Client: The target is a phospholipase from Bowmanella, and the chain shown may be only one domain of it.
Target sequence: MRALVVSILMLVSYGLHGQEHRLYQSLVFQHNNSELPYRVLFPEHFDPHKRYPLILFLHGAGERGSDNSLQLTHGATLFAEDKVRANYPAIVIFPQAPKAQYWANVKLDRSTQPLTAVFSANPKPTEALAATIALMEEWSARPYVDKTRVYAGGLSMGGMGTLELLYHKPAMFAAALVICGAGDAALTSQYRKGMPVWLFHGEQDQVVSPAYTQTMYEAIRRSGGQAKVTWYPEVGHNSWNPAFAEPDLLAWLFSHTLPAKGAVQEQ
Starting binder, a nanobody numbered sequentially along the chain: QVQLVESGGGLVQPRGSLRLSCAASGFTVNKAFMSWYRQAPGKEREMVSTIFPRSDRTNYSDSVKGRFTISRDNAKNTVYLHMNSLKPEDTAVYYCNAHLGIFQPWGQGTQVTVSS

Co-folded model of the target and the binder:
Amino acid sequence: MRALVVSILMLVSYGLHGQEHRLYQSLVFQHNNSELPYRVLFPEHFDPHKRYPLILFLHGAGERGSDNSLQLTHGATLFAEDKVRANYPAIVIFPQAPKAQYWANVKLDRSTQPLTAVFSANPKPTEALAATIALMEEWSARPYVDKTRVYAGGLSMGGMGTLELLYHKPAMFAAALVICGAGDAALTSQYRKGMPVWLFHGEQDQVVSPAYTQTMYEAIRRSGGQAKVTWYPEVGHNSWNPAFAEPDLLAWLFSHTLPAKGAVQEQ
Amino acid sequence: QVQLVESGGGLVQPRGSLRLSCAASGFTVNKAFMSWYRQAPGKEREMVSTIFPRSDRTNYSDSVKGRFTISRDNAKNTVYLHMNSLKPEDTAVYYCNAHLGIFQPWGQGTQVTVSS
């Protein structure tokens, strides 16, 4: 009886996610001599004469590939929920990194558990991240995008990519969500002053050490950013589950805007 | 120069106790995320305990929870691992690790052997 109940619940859950994933259009972005597959969700009642927030979300290492589908595994259903689309209309983009690439320019030493991340000075973006930057420049230029409400987020590998994006594009993002990621504290001096970042980490994470989130939290604050952190004491390397369930997640994200043109960086 | 030096390892009988020390130089342990790792033969180095900077917040892997206690002595600039109720599966080289900004130093390790 328990095995049958579990099977029924798993089938129902899978069906619901599949339906919500179908709301994301499949597209391919050409950048230099490569392709970047991505999925895009439009607001439910899209009006091209309105200006909408733009959200970039970067998947983890397990969702790499070329099927233009696997990248939706974590986080995509949140933005597709009926009440979320009604209360937080936005354009949401999920690019997919190739199997052989990472978002961040980092070397991972897996001889430790959790891994040890090794960062290089003055990183150049990976091919996948460079394509993602170009994609976001193209989408943010569209007349129906509110350039003051462009946001980034990511989990694990995608959290690392998000932290590096804030270095490469310090003026593009109004706020960021970083889930179980890692970053180079030395880069935070290049982040936009006042940059809002909400970091999340499981304290039991045996893949990416919570030390990386603690270090980035302190570095961002020391450099003049608005870092916020949420710890999950009993959670391992799936802290995106409780992070996506945070009741104030989208309210916090959408509460941030870039300063109006002419008020930003007169120096 | 940033350095971590572990000490206090040795041979101990099952259900025995041992205290490991990690003496730091070149930085203040209170400002770092401090961790104890261990590496058993043929296994990867795994984190067993952590203590957050500037706080008493600690965490433990499931395998040591309730038996091991991490602590910090700021006056001695030292982190400890108090190990109780030791089991043969606790046999490993124990390493101290710190995260402070860009620094991620490791100690050289201290051997703990729990006789069977």
């Amino acid at each position: 009886m328990r095995a049958l109940v579990v099977s029924i619940l798993m089938l129902v859950s899978y069906g619901l996610h599949g339906q919500e994933h179908r709301l994301y259009q499949s597209l391919v972005f050409q950048h230099n001599n490569s392709e970047l597959p991505y999925r895009v969700l439009f607001p439910e009642h899209f009006d091209p004469h309105k200006r909408y927030p733009l959200i970039l979300f970067l998947h983890g290492a397990g969702e790499r590939g070329s099927d233009n589908s696997l990248q939706l595994t974590h986080g995509a259903t949140l933005f597709a929920e009926d009440k979320v689309r009604a209360n937080y209309p936005a354009i949401v983009i999920f690019p997919q990194a190739p199997k052989a690439q990472y978002w961040a320019n980092v070397k991972l030493d897996r001889s430790t558990q959790p891994l040890t991340a090794v960062f290089s000075a003055n990183p150049k973006p990976t091919e996948a991240l460079a394509a993602t930057i170009a994609l976001m420049e193209e989408w943010s230029a569209r007349p129906y995008v509110d350039k003051t409400r462009v946001y980034a987020g990511g989990l694990s590998m995608g959290g690392m990519g998000t932290l590096e994006l804030l270095y490469h594009k310090p003026a593009m993002f109004a706020a960021a969500l970083v889930i179980c990621g890692a970053g180079d504290a030395a880069l935070t001096s290049q982040y936009r002053k006042g940059m809002p970042v909400w970091l999340f980490h499981g304290e039991q994470d045996q893949v990416v050490s919570p030390a990386y989130t603690q270090t980035m939290y302190e570095a961002i604050r020391r450099s003049g950013g608005q870092a916020k952190v949420t710890w999950y004491p009993e959670v391992g390397h799936n802290s995106w589950n409780p992070a996506f369930a945070e009741p104030d997640l989208l309210a916090w994200l959408f509460s941030h805007t870039l300063p109006a043109k002419g008020a930003v960086q007169e120096q | 120069q940033v350095q971590l030096v572990e000490s206090g390892g040795g041979l101990v009988q099952p259900r025995g106790s041992l205290r490991l020390s990690c003496a730091a130089s070149g930085f203040t342990v209170n400002k770092a995320f401090m961790s104890w790792y261990r590496q058993a033969p043929g296994k990867e180095r795994e984190m067993v305990s952590t203590i957050f900077p500037r706080s008493d917040r600690t965490n433990y892997s499931d395998s040591v929870k309730g038996r091991f206690t991490i602590s910090r002595d700021n006056a001695k600039n030292t982190v400890y691992l108090h190990m109780n109720s030791l089991k043969p599966e606790d046999t490993a080289v124990y390493y101290c690790n710190a995260h402070l900004g860009i620094f991620q130093p490791w100690g050289q390790g201290t051997q703990v052997t729990v006789s069977s």

Consultant: Every structure and every binding outcome discussed here is computed; nothing has been measured.

Client: Round one is F52Y. In terms of binding, is it predicted to be an improvement or a regression over the running best, which for now is the starting design?

Consultant: Phe52 sits in CDR2 and packs on the target's Glu203, Gln214 and Trp231. The predicted result is a regression, and a large one, so Phe52 stays. The model no longer places Tyr52 with any confidence. The two side chains differ only by a hydroxyl, so the likely reason is that this spot suits a purely nonpolar ring.

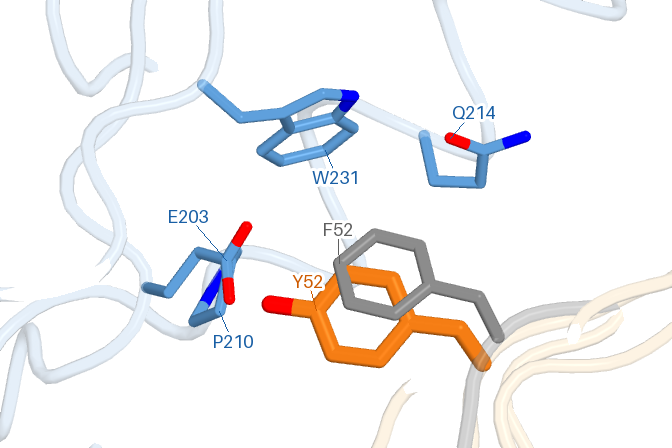
Close-up of F52Y, with the old side chain in gray, the new one in orange and the target's Glu203, Pro210, Gln214 and Trp231 in blue. Each close-up shows one of several predicted models, with close polar atoms joined by dashes; the discussion ignores those that don't recur across predictions.

Client: Round two pairs F33K in CDR1 with R57G in CDR2. Is the pair favourable or unfavourable for predicted binding?

Consultant: Phe33 packs on the target's Pro210, Ala211 and Gln214. Arg57 forms a salt bridge with the target's Glu203 and also packs on its Trp231. The pair is predicted to be strongly unfavourable, and neither mutation is kept. Neither new residue has a dependable position in the model. The pair plausibly costs both a nonpolar contact and a charge pairing, but this round can't say which loss matters more.

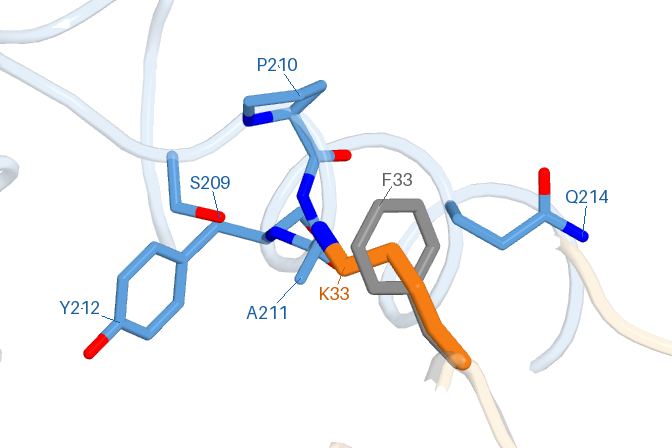
Close-up of F33K, laid onto the earlier design's pose, with the target's Ser209, Pro210, Ala211, Tyr212 and Gln214.

Client: Round three is F33W alone. Does it represent a predicted improvement in binding to the target?

Consultant: The starting point is the same Phe33, against the target's Pro210, Ala211 and Gln214. No, the prediction is a regression, again a large one, and Phe33 remains. The model can't settle Trp33 against the target. Trp is also aromatic but bulkier, so size is the probable problem. Since this mutation stands alone, the loss belongs to position 33.

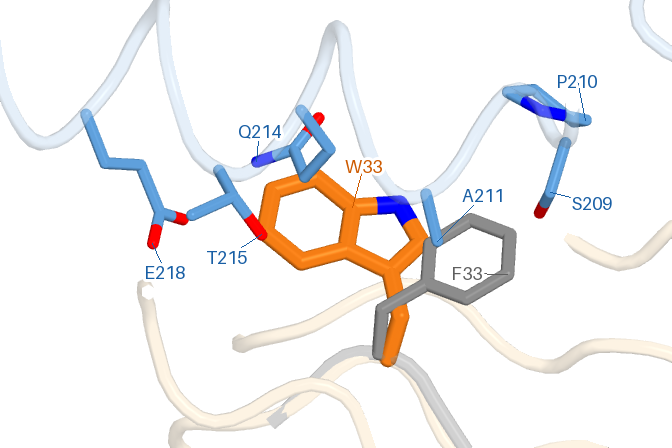
Close-up of F33W, laid onto the earlier design's pose, with the target's Ser209, Pro210, Ala211, Gln214, Thr215 and Glu218.

Client: Round four combines P53N in CDR2 with I102N in CDR3. Would this variant be preferred over the running best for engaging the target?

Consultant: Pro53 packs on the target's Gln214, and Ile102 packs on its Ala186. No, the running best is predicted to bind much better, so both residues stay as they were. Yet the new side chains do find partners. Asn53 keeps Gln214 and adds a hydrogen bond to the target's Glu218, while Asn102 hydrogen-bonds to Asp184 and to the backbone of Ala185. Elsewhere, the binder's Asn59 loses its hydrogen bond to the Glu203 side chain, and Gln104 loses its bond to the backbone of Ala117. The new polar contacts may simply not repay those losses.

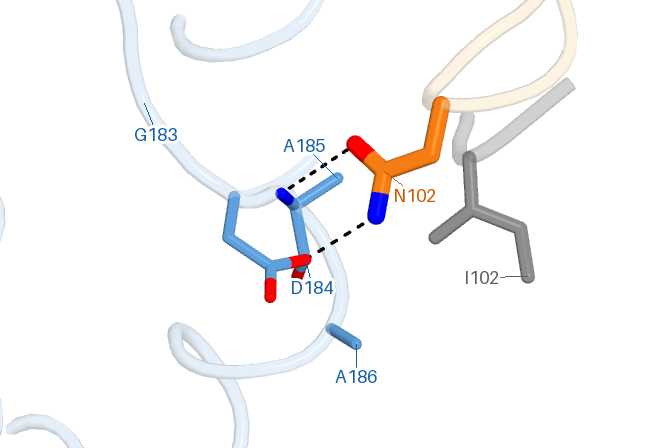
Close-up of I102N, with the target's Gly183, Asp184, Ala185 and Ala186.

Client: Round five is R54M in CDR2 with I102Y in CDR3. Does the variant gain or lose predicted affinity for the target?

Consultant: Arg54 forms a salt bridge with the target's Glu218, though it also lies close to the like-charged Arg222. Ile102 packs on Ala186. The variant is predicted to lose affinity, by a wide margin, and is dropped. Neither Met54 nor Tyr102 takes up a trustworthy position. Met carries no charge, so it can't replace the salt bridge, but the share owed to each mutation is unknown.

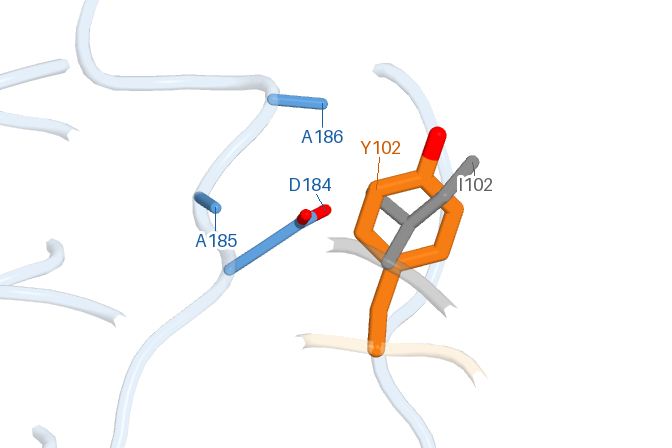
Close-up of I102Y, with the target's Asp184, Ala185 and Ala186.

Client: Round six is F33N with R57L. True or false: relative to the running best, the pair is predicted to favor binding?

Consultant: These are the two positions from round two: Phe33 on Pro210, Ala211 and Gln214, and Arg57 paired with Glu203 and resting on Trp231. False; the pair is predicted to disfavor binding heavily, and both original residues stay. The model gives no reliable placement for Asn33 or Leu57. Asn is small and polar where Phe was a nonpolar ring, and Leu has no charge to offer Glu203, so either change could contribute.

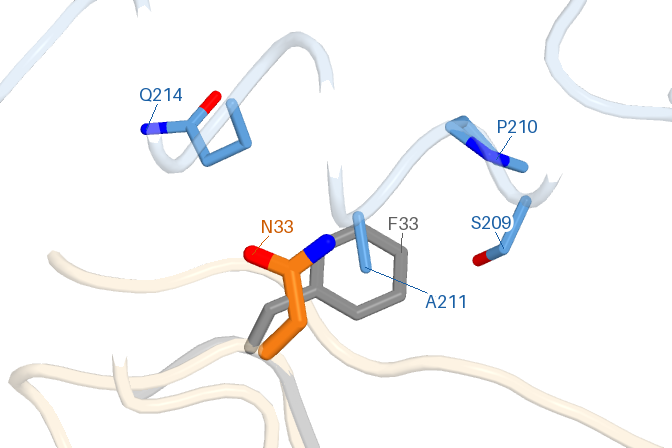
Close-up of F33N, laid onto the earlier design's pose, with the target's Ser209, Pro210, Ala211 and Gln214.

Client: Round seven is N30R, in CDR1. Is it a predicted improvement or a regression over the running best?

Consultant: Asn30 makes no lasting contact with the target. The mutation is predicted to be an improvement, a plain one, and Arg30 is carried forward into the new running best. Arg30 makes no lasting contact either, so the contacts don't explain the gain.

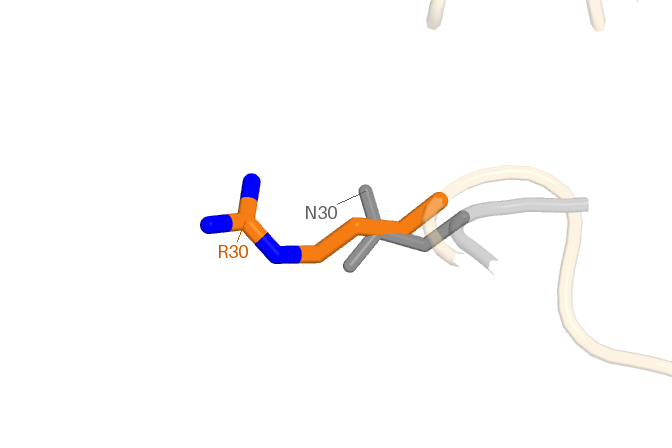
Close-up of N30R, where no target residue lies close enough to be drawn.

Client: With Arg30 in place, round eight adds N59D in CDR2 and G101D in CDR3. Favourable or unfavourable for predicted binding?

Consultant: Asn59 hydrogen-bonds to the target's Glu203 and Gln204 and packs on Glu203. Gly101 only grazes Ala185 and Thr215. The prediction is clearly unfavourable, with a large loss, and neither Asp is kept. Both new residues lack a confident position. Asp59 would put a negative charge beside the negative Glu203, which is a likely source of trouble, though G101D may share the blame.

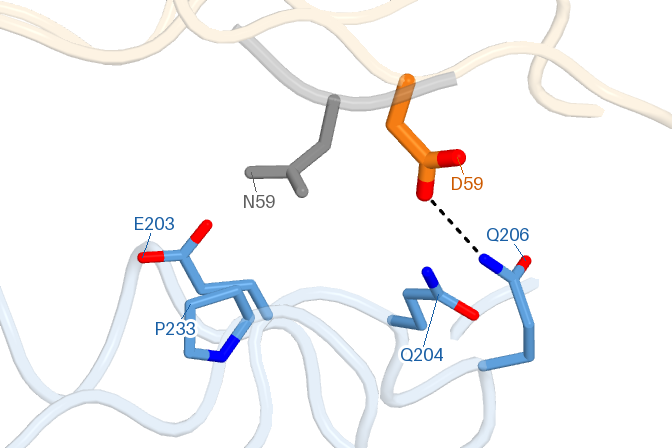
Close-up of N59D, with the target's Glu203, Gln204, Gln206 and Pro233.

Client: Round nine is F52L in CDR2 with H99Y in CDR3. Does this represent a predicted improvement in binding?

Consultant: In the running best, Phe52 packs on the target's Glu203 and Trp231, and His99 packs on Ala211 and Tyr212. No, it is a predicted regression, and a large one, so both stay. The contacts of Leu52 and Tyr99 can't be read with confidence. Leu is nonpolar but not aromatic, so losing the ring beside Trp231 may hurt; the effect of H99Y can't be separated from it.

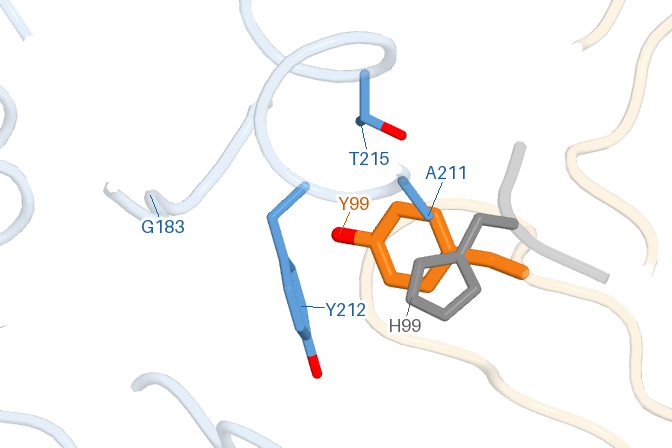
Close-up of H99Y, with the target's Gly183, Ala211, Tyr212 and Thr215.

Client: Round ten makes two CDR3 mutations, L100V and F103L. Would this variant be preferred over the running best for engaging the target?

Consultant: Leu100 makes only a marginal contact with the target's Thr215, and Phe103 has no lasting contact. Yes, the variant is predicted to bind better, by a plain margin, and both mutations are carried forward. Neither Val100 nor Leu103 holds a steady contact with the target. The one gain appears elsewhere, where the binder's Asn59 now also hydrogen-bonds to the backbone of Pro233. That may help, but the contacts give no fuller explanation and don't divide the credit.

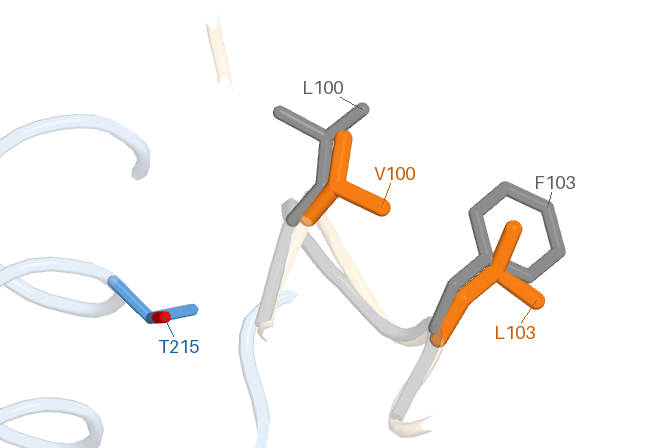
Close-up of L100V and F103L, with the target's Thr215.

Client: Round eleven returns to CDR2 with F52Y and N59Y together. Does the variant gain or lose predicted affinity?

Consultant: Phe52 packs on Glu203 and Trp231. Asn59 hydrogen-bonds to Glu203, Gln204 and the backbone of Pro233. The variant is predicted to lose a great deal of affinity, and it is set aside. This time Tyr52 is placed: it keeps both packing partners and adds a hydrogen bond to Glu203. Tyr59 packs on Glu203 and Gln204 but makes none of Asn59's hydrogen bonds. Losing that polar network is the likeliest cost, and F52Y also does badly alone in round one.

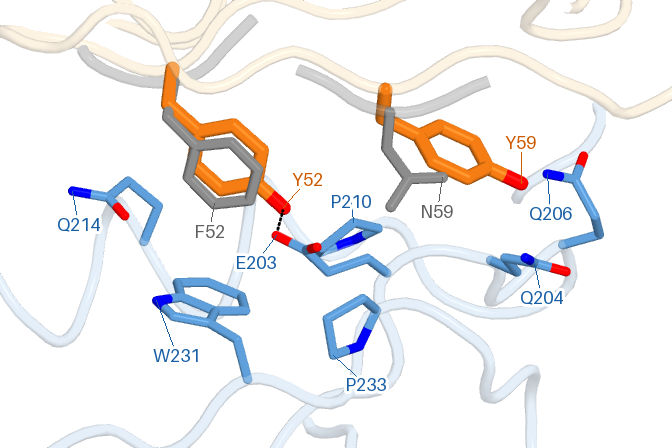
Close-up of N59Y and F52Y, with the target's Glu203, Gln204, Gln206, Pro210, Gln214, Trp231 and Pro233.

Client: Round twelve is R57V in CDR2 with Q104Y in CDR3. True or false: the pair is predicted to favor binding over the running best?

Consultant: Arg57 holds its salt bridge to Glu203 and packs on Trp231. Gln104 hydrogen-bonds to Tyr212 and to the backbone of Ala117, and packs on Tyr212. False; the pair is predicted to disfavor binding strongly, and both residues are retained. Val57 and Tyr104 have no settled position. Val is uncharged and can't pair with Glu203, which probably matters, but Q104Y may cost binding as well.

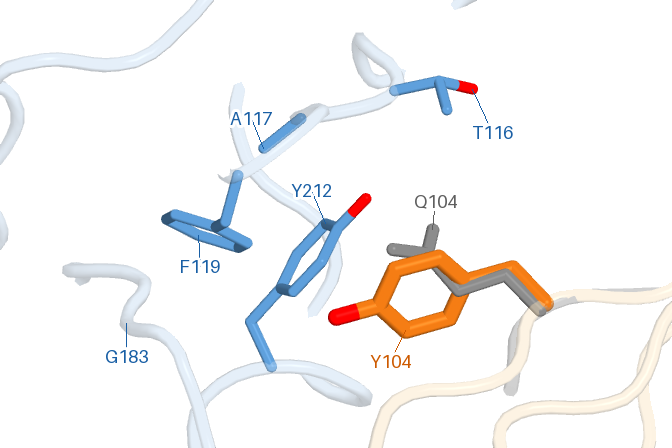
Close-up of Q104Y, laid onto the earlier design's pose, with the target's Thr116, Ala117, Phe119, Gly183 and Tyr212.

Client: Round thirteen keeps R57V but pairs it with N59R. Is that a predicted improvement or a regression?

Consultant: Arg57 and Asn59 both engage Glu203, and Asn59 also reaches Gln204 and the backbone of Pro233. It is a predicted regression, once more a large one, and neither mutation is kept. The model is unsure where Val57 and Arg59 go. The positive charge moves from position 57 to 59, and that apparently doesn't replace the original arrangement.

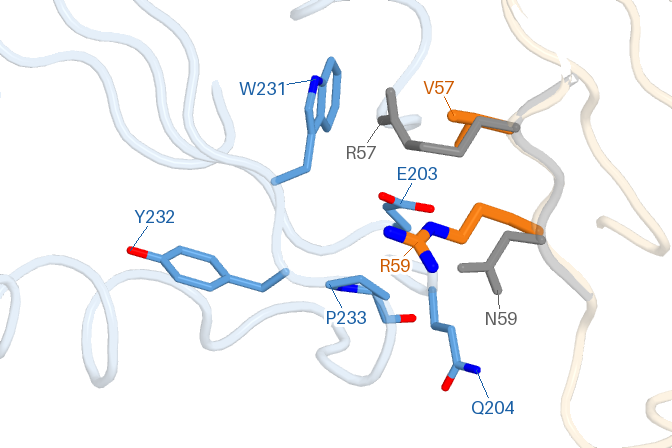
Close-up of N59R and R57V, laid onto the earlier design's pose, with the target's Glu203, Gln204, Trp231, Tyr232 and Pro233.

Client: Round fourteen is D56G in CDR2 with I102S in CDR3. Favourable or unfavourable for predicted binding?

Consultant: Asp56 has no lasting contact with the target, while Ile102 packs on Ala185 and Ala186. The pair is predicted to be favourable, a plain gain, and both mutations are carried forward. Gly56 touches nothing steadily, and Ser102 only brushes Asp184, Ala185 and Ala186. Arg57 even loses its packing on Trp231, and Asn59 its bond to the backbone of Pro233. The contacts therefore don't account for the gain, nor show which mutation brings it.

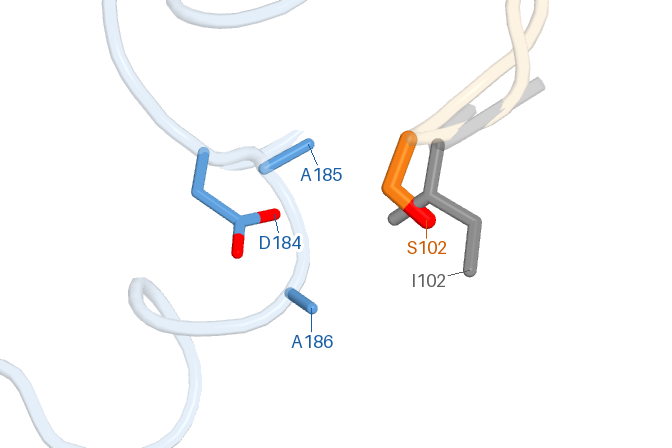
Close-up of I102S, with the target's Asp184, Ala185 and Ala186.

Client: Round fifteen is R57Q with S102I, which restores the earlier Ile. Does it represent a predicted improvement?

Consultant: Arg57 packs on Glu203 and forms a salt bridge with it, and Ser102 has its light contacts with Asp184, Ala185 and Ala186. No, it is a predicted regression, and a large one, so Arg57 and Ser102 stay. Ile102 packs on Ala185 and Ala186 again, but Gln57 hardly meets Glu203. Gln is polar but uncharged, so the missing salt bridge is the likelier cause, although S102I could add to the loss.

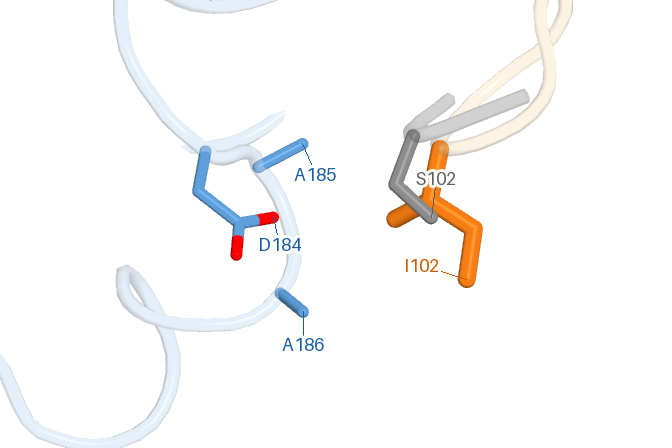
Close-up of S102I, with the target's Asp184, Ala185 and Ala186.

Client: Which design is the overall best, then?

Consultant: The one from round fourteen, carrying N30R, D56G, L100V, I102S and F103L. It is predicted to bind far better than the starting design.
Final binder sequence: QVQLVESGGGLVQPRGSLRLSCAASGFTVRKAFMSWYRQAPGKEREMVSTIFPRSGRTNYSDSVKGRFTISRDNAKNTVYLHMNSLKPEDTAVYYCNAHVGSLQPWGQGTQVTVSS

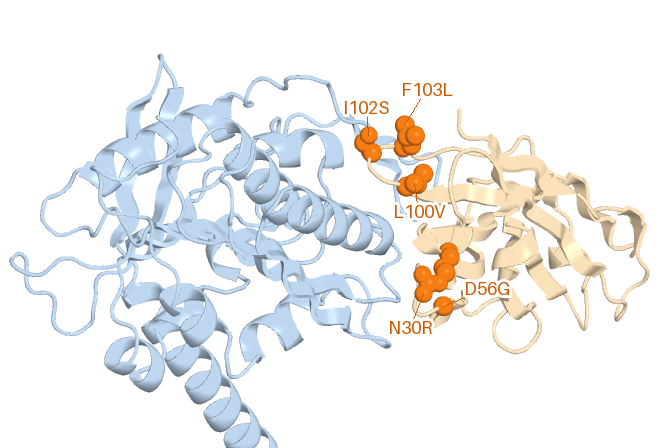
The whole final complex, with the target in pale blue, the binder in pale orange and the side chains that differ from the start as orange spheres.

Client: What does this target want from a binder?

Consultant: The predictions favor a nonpolar aromatic ring of Phe's size at position 33, against Pro210, Ala211 and Gln214. Trp fails there alone, and Lys and Asn fail in pairs. They also favor Phe at 52, beside Glu203 and Trp231: Tyr fails alone, and Leu fails alongside H99Y.

Glu203 is the charged anchor. Arg57 suits it, and Gly, Leu, Val and Gln all accompany large predicted losses, though never as single mutations. Asn59 adds neutral hydrogen bonding to Glu203 and Gln204; Asp, Tyr and Arg all do badly there, again only in pairs. In CDR3, His99 and Gln104 are best left alone around Ala211, Tyr212 and Ala117, but each is tested only once, with a partner.

Position 102 is less certain. Ser arrives in a favourable pair, while Asn, Tyr and a return to Ile arrive in unfavourable ones, so light contact seems enough near Ala185 and Ala186.

The things to avoid are extra bulk at 33, a hydroxyl on the ring at 52, and loss of the positive charge at 57. New contacts aren't proof of progress either: rounds four and eleven add hydrogen bonds and still lose. The predicted gains come from mutations at positions with little or no steady contact, or in pairs that include one, while the main contact residues stay intact.